The target is a Knr4/Smi1-like domain-containing protein from Planctomycetia.

Target sequence: MSDREDLYRRFVDRFHAGKRSRPAAEAQVETAEAALGVLWPESYRRFALDCGALYTPSLLDLIVERKSGYSDVQQFLTPRQSVTETRRSGLEPAGACLVWATDCMGNLFAFRDLPASPPRLSDAPVWLFDHEENETTVEAASFDAWLARFLDL

Starting binder sequence: DDDEEEVELKVFRPTRKDKPFTKRVKGVELVFSDDGEDVIVEIYSDGDEPTVTVRDDPKNDEFLIVNIKKRRDDDD

Predicted structure:
């Protein structure tokens, strides 16, 4: 098990709510990649394949309790949901974006500037689109770093 | 062996200053706003009608607890 795969397992074991997460099939990821015209970073692709769509509502309690200042994440999307939400988002739809999660207010987590052809990125910065402020900010330099910070809480 | 799935989420309590925001969960779209007197939750669903309840978070009044019950399906 790679360090990345261990990170994702630990995150899910700690924060996943409910009875089922929904690991994506490779074909579902490939279909979503084709629909959006981008290749997903290997980090998130692996997360989607191994862990998939899930809910993490307990993370908000921890973020508040620890006064961490982090933005929460509450829902990781299926590949189909990611296509729908990316297209709906008002982010540059042809501009190499992928929406893949939302927070307690429905703000969108995304990757930007993804390649359309091989090689895929190993990882990518985590962006947060804030509907209230109509702003996009960088939350973390990579998906792996973004997840790891929650495990330190 | 219940045919319903239940998801419980916390959402930020909207205020009059906030723009309406949307949560999409289990094929249900919830739009949250505040008209100055009440918190408004609009519910939209493409499939089976969900049961949605909204209550105050007893631990932190900045949040609402939203419970969504919907018939189980394999591919939410």
């Amino acid at each position: 098990m790679s360090d990345r795969e261990d990170l994702y397992r630990r995150f899910v074991d700690r924060f996943h709510a409910g009875k089922r997460s929904r690991p994506a099939a490779e074909a579902q990821v490939e279909t979503a990649e084709a629909a959006l015209g981008v290749l997903w970073p290997e980090s998130y692709r692996r997360f989607a394949l191994d862990c998939g769509a899930l809910y993490t509502p307990s993370l908000l309690d921890l973020i508040v309790e620890r006064k961490s200042g982090y933005s929460d994440v509450q829902q990781f999307l299926t590949p189909r949901q990611s296509v729908t939400e990316t297209r709906r988002s008002g982010l540059e739809p042809a501009g190499a974006c992928l929406v893949w999660a939302t927070d307690c207010m429905g703000n969108l987590f995304a990757f930007r500037d993804l390649p359309a052809s091989p090689p895929r990125l190993s990882d990518a910065p985590v962006w947060l689109f804030d509907h209230e402020e109509n702003e996009t900010t960088v939350e973390a330099a990579s998906f792996d770093a973004w997840l790891a910070r929650f495990l330190d809480l | 062996d219940d045919d319903e799935e239940e998801v419980e989420l916390k959402v930020f309590r909207p205020t009059r200053k906030d723009k309406p925001f949307t949560k999409r969960v289990k094929g249900v779209e919830l739009v949250f706003s505040d008209d100055g007197e009440d918190v408004i939750v609009e519910i939209y669903s493409d499939g089976d009608e969900p049961t949605v309840t909204v209550r105050d978070d007893p631990k932190n009044d900045e949040f609402l607890i939203v419970n969504i019950k919907k018939r189980r399906d394999d591919d939410d």

All structures and binding changes described here are computed predictions, not measurements.

Would N60F hurt how this binder sticks to the target? No, it is predicted to help. In a binder loop, Asn60 only grazes the target's Val64, whereas Phe60 rests against target Asp61, Val64 and Glu65. The larger, nonpolar ring probably covers this helical surface better. The binder's Lys59 also gains a salt bridge to target Glu65, and this mutant becomes the incumbent, the design on which further mutations are made.

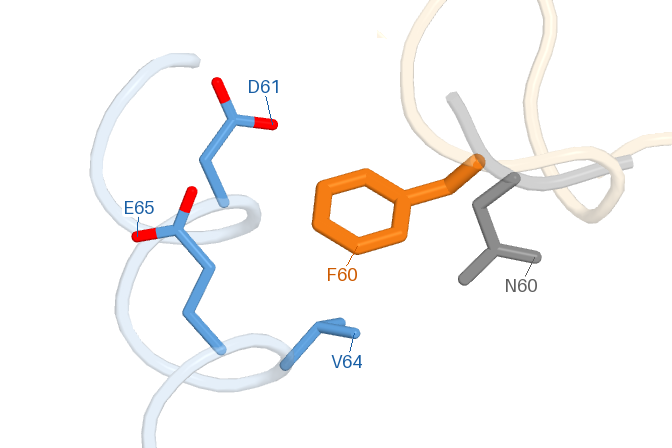
N60F beside target Asp61, Val64 and Glu65, with the old side chain gray, the new one orange and the target's residues blue. The close-ups each come from a single predicted structure, whose polar contacts are dashed; the discussion ignores those that don't recur across predictions.

Is the L9P + V11W mutant expected to keep, gain or lose binding? It is likely to lose a great deal. In the binder's first strand, Leu9 lies against target Tyr55 and Gln74, and Val11 brushes target Cys104. The mutant cannot be placed reliably on the target and is dropped. Proline tends to disrupt strands and tryptophan needs much more room than valine, so either could be responsible.

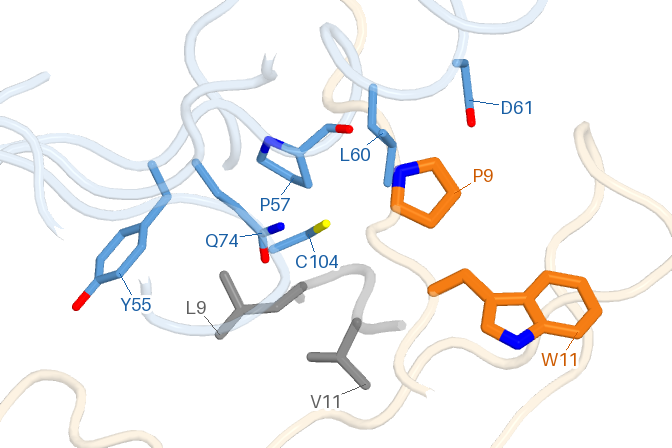
L9P + V11W laid onto the incumbent's pose, with target Tyr55, Pro57, Leu60, Asp61, Gln74 and Cys104.

How does D75H + D76A look for binding? Unremarkable, with predicted binding about the same. In the binder's tail, Asp75 skims target Gln28 and Thr78, while His75 has no lasting contact, nor does position 76 before or after. The binder's Arg72 no longer sits near the similarly charged target Lys19, to no evident benefit. The incumbent stays.

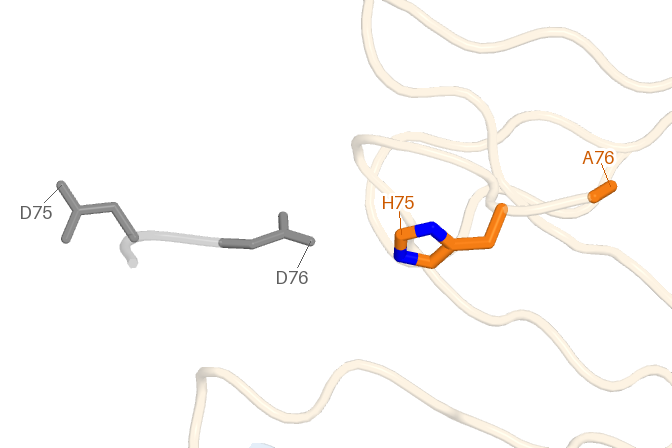
D75H + D76A, with the old binder laid onto the new pose and no target residue near enough to draw.

What is the predicted binding consequence of R24E? Reduced binding. Arg24, in the binder's second strand, leans on target Arg88 despite their shared positive charge. Glu24 gives up that packing and, although it makes a backbone hydrogen bond to target Gln75, brings a negative charge close to target Glu85. Lost packing and repulsion plausibly outweigh the hydrogen bond, and the mutation is not kept.

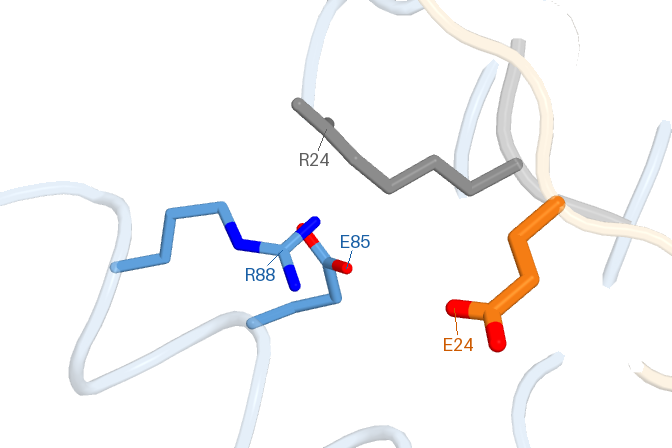
R24E with target Glu85 and Arg88.

Would E5L + V7L weaken the binder's hold on the target? Yes, it is predicted to. In the binder's first strand, Glu5 has no regular target partner, while Val7 sits against target Tyr55. The mutant's placement is uncertain, so its contacts offer no explanation. Valine may suit the strand or the fit against the ring better than leucine, but neither mutation is tested alone. Both are discarded.

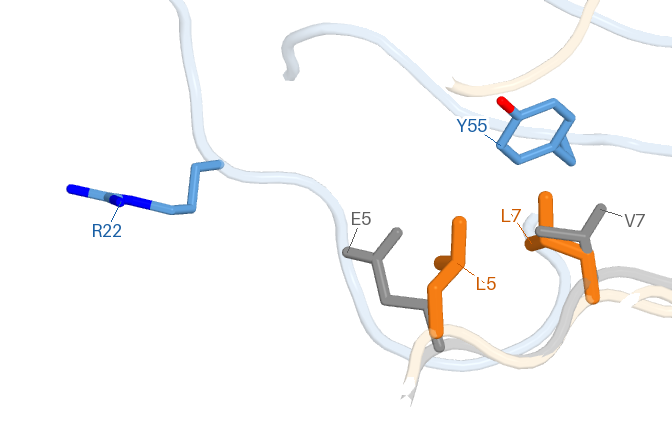
E5L + V7L with target Arg22 and Tyr55.

Should we expect the R24D mutant to keep, gain or lose binding? It is likely to lose binding, so the incumbent stands. The binder's Arg24 packs against target Arg88, and with Asp24 no dependable arrangement of the complex emerges. Aspartate is short and acidic, so lost reach and repulsion from target Glu85 are reasonable guesses, in line with R24E.

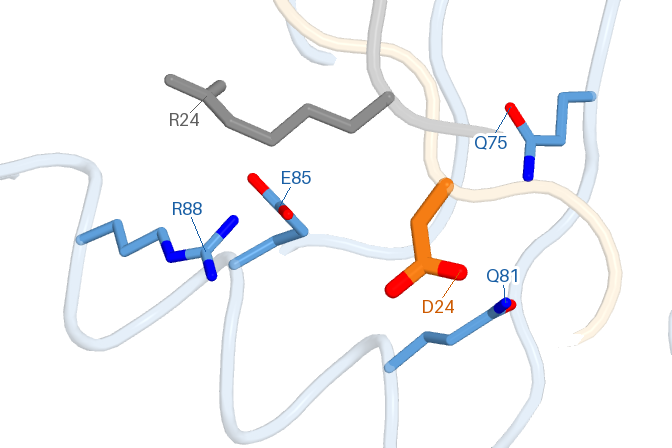
R24D with target Gln75, Gln81, Glu85 and Arg88.

How does D18T + F63Y look for binding? Very promising: predicted binding improves greatly. In a binder loop, Asp18 has no persistent contact, and Thr18 just reaches target Met105. In the sixth strand, Tyr63 covers target Leu60 and Val64 as Phe63 does. These small differences do not explain so large a gain. Removing a charge that lies near target Glu132 in the starting design may matter, as may the added hydroxyl, but the credit cannot be divided. This mutant becomes the incumbent.

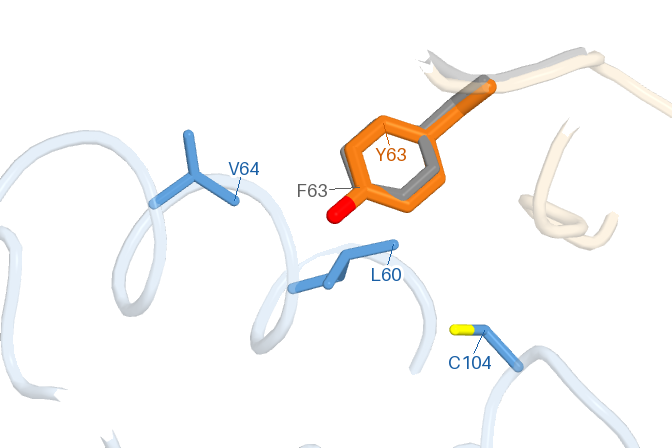
F63Y with target Leu60, Val64 and Cys104.

What does K26Q mean for predicted binding? Essentially no change. Lys26, in a binder loop, lies along target Tyr55, while Gln26 makes only glancing contact with it. That packing appears to contribute little, and the incumbent keeps its lysine.

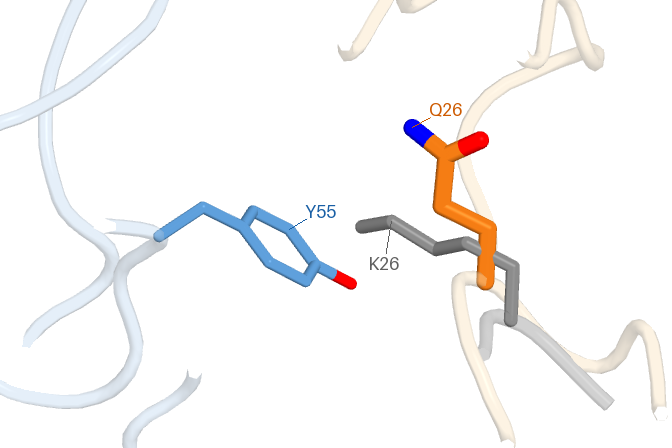
K26Q with target Tyr55.

Would P20L hurt how the binder sticks? Yes, it is predicted to hurt badly. The binder's Pro20 has no stable contact with the target, and Leu20 only brushes target His131, so the contacts do not account for the loss. Proline restricts the backbone and may hold this loop in a shape that positions the neighboring strands. The incumbent is retained.

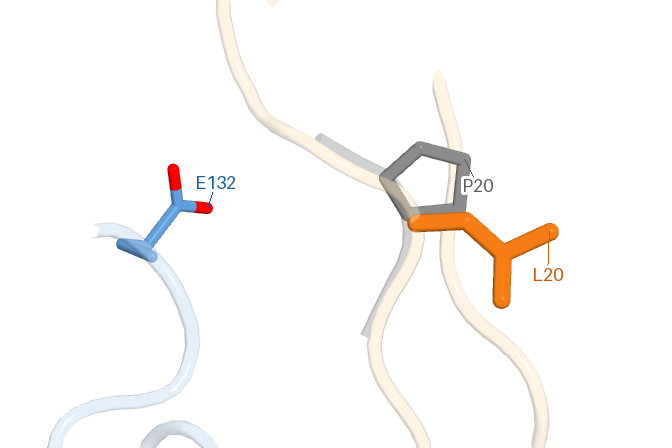
P20L with target Glu132.

Is L9R + R24H expected to keep, gain or lose binding? It is likely to lose heavily. In the incumbent, Leu9 nestles against target Tyr55 and Gln74, while Arg24 packs against target Arg88 and here forms a salt bridge with target Glu85. The mutant has no trustworthy bound position and is set aside. It puts a charge in place of a nonpolar contact and swaps arginine for a shorter, mostly neutral residue, and either could be costly.

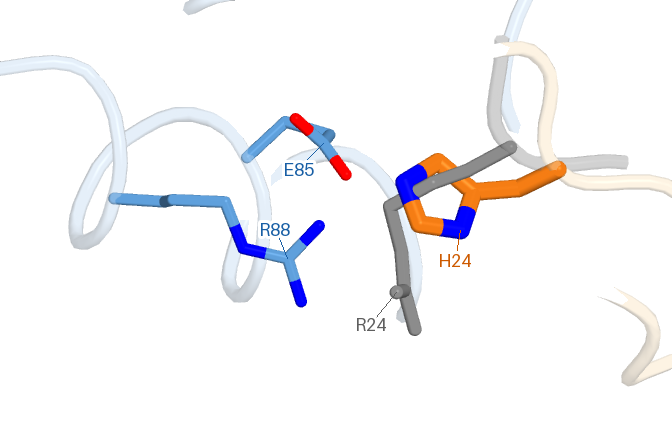
R24H with target Glu85 and Arg88.

How does L9H look for binding? Poor; predicted binding deteriorates. The binder's His9 still meets target Tyr55 but loses leucine's packing against target Gln74. A flat, polar ring seems to fill this spot less well than a branched, nonpolar side chain. This single mutation points to Leu9 itself as important, and the leucine stays.

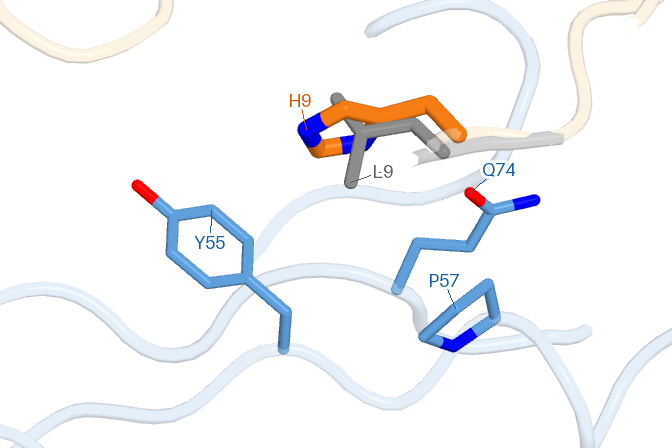
L9H with target Tyr55, Pro57 and Gln74.

What is the expected binding consequence of F60N? Sharply reduced binding. Restoring the binder's original asparagine trades the ring's packing across target Asp61, Val64 and Glu65 for a faint touch on Val64. The reversal supports the value of covering this helix, even with Thr18 and Tyr63 in the binder. Phe60 is kept.

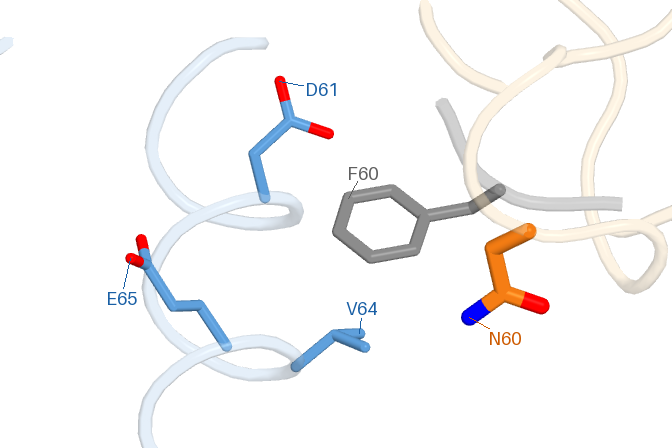
F60N with target Asp61, Val64 and Glu65.

Would K26L loosen the binder's grip? No, it is predicted to have no real effect. Like glutamine, leucine at binder position 26 scarcely reaches target Tyr55, against which lysine packs. With a polar and a nonpolar replacement both tolerated, this contact looks dispensable. The incumbent is unchanged.

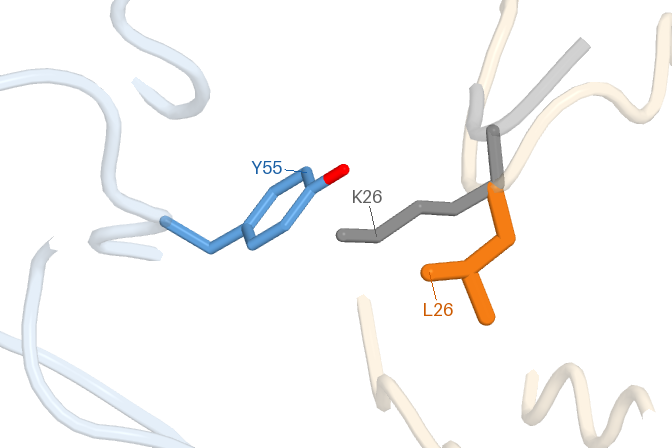
K26L with target Tyr55.

Is the E8R + D76N mutant expected to keep, gain or lose binding? A large loss is likely. Glu8, in the binder's first strand, lightly touches target Pro57, and in this incumbent the tail's Asp76 forms a salt bridge with target Arg80. The mutant cannot be positioned with confidence and is rejected. Losing that bridge could matter, but D75H + D76A is tolerated in an earlier incumbent that lacks it, and the charge reversal at position 8 is also a candidate.

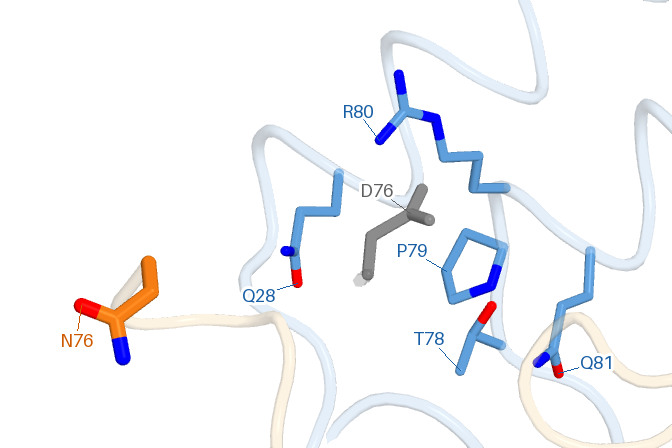
D76N, with the mutant laid onto the incumbent's pose, beside target Gln28, Thr78, Pro79, Arg80 and Gln81.

How does K23I look for binding? Promising: modelled binding improves. Lys23, in the binder's second strand, donates a hydrogen bond to the backbone of target Asp103. Ile23 instead settles against target Met105. Isoleucine suits strands, and its nonpolar contact with methionine is plausibly worth more than the lost bond. The binder's Lys59 also gains a salt bridge to target Asp61, and this mutant becomes the incumbent.

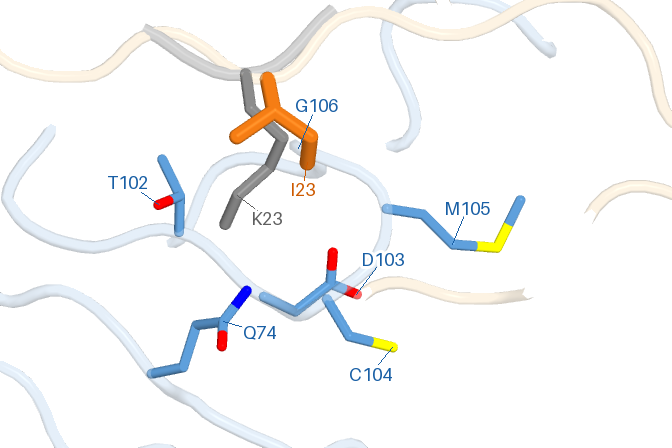
K23I with target Gln74, Thr102, Asp103, Cys104, Met105 and Gly106.

What is the predicted binding consequence of F12L? Practically unaltered binding. In the binder's first strand, Leu12 preserves both the backbone-to-backbone hydrogen bond with target Cys104 and the packing against target Met105. The bond needs no particular side chain, and leucine apparently supplies enough nonpolar surface. The incumbent keeps Phe12.

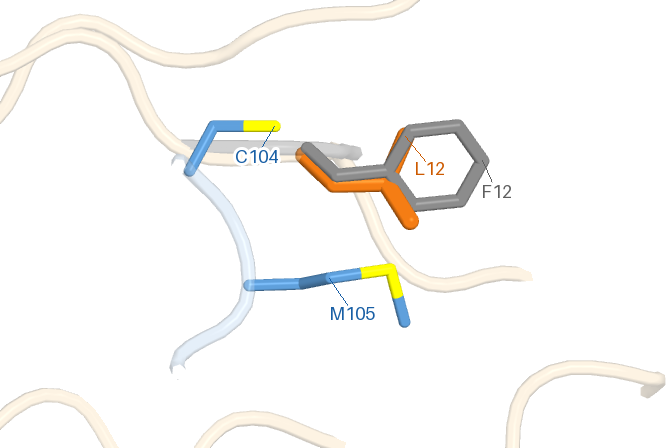
F12L with target Cys104 and Met105.

Would T22I hurt how the binder sticks to the target? No, little effect is expected. In the binder's second strand, threonine and isoleucine alike only skim target Met105 and Gly106, so the extra nonpolar surface probably goes unused. A salt bridge between binder Arg24 and target Glu85 reappears without a clear benefit, and the mutation is not adopted.

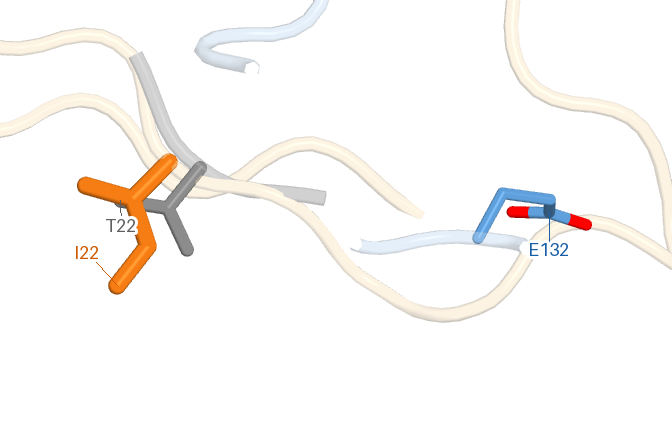
T22I with target Glu132.

The best design overall carries D18T + K23I + N60F + F63Y. It is predicted to bind far better than the starting binder, and its interface is modelled with confidence.

Final binder sequence: DDDEEEVELKVFRPTRKTKPFTIRVKGVELVFSDDGEDVIVEIYSDGDEPTVTVRDDPKFDEYLIVNIKKRRDDDD

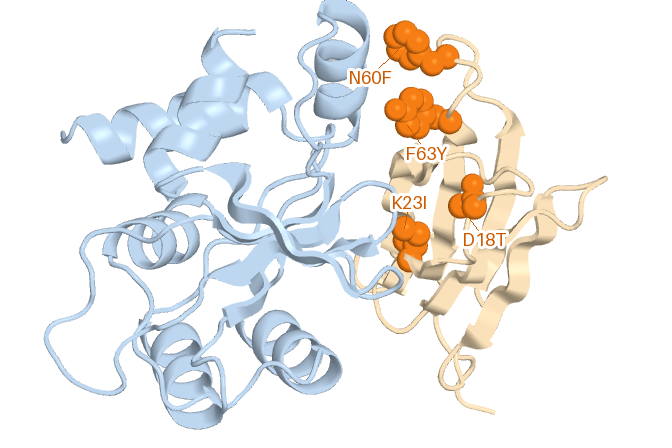
The whole final complex, with the target pale blue, the binder pale orange and the side chains changed by D18T + K23I + N60F + F63Y as orange spheres.

The predictions favor a binder that lays nonpolar side chains on this target, with charged partners alongside. At the target helix bearing Leu60, Asp61, Val64 and Glu65, the best-supported choice is an aromatic ring, the binder's Phe60. Binder Tyr63 packs nearby, though its benefit is seen only together with Thr18, and binder Lys10 and Lys59 pair with the helix's acidic residues. Target Met105 is covered by binder Phe12, Phe21 and Ile23. Leucine serves about as well at position 12, whose backbone bonds to target Cys104. Target Tyr55 is met by the binder's aliphatic Val7, Leu9 and Val25, and near target Glu85 and Arg88 the long, basic Arg24 is preferred.

The predictions argue against an acid at binder position 24, histidine at 9, asparagine at 60 and leucine in place of Pro20, even though that proline makes no lasting contact. The pairs L9P + V11W, E5L + V7L, L9R + R24H and E8R + D76N are also disfavored, and since each alters the first strand, that strand deserves caution. The substitutions tried at binder positions 22 and 26 are tolerated but bring no predicted gain.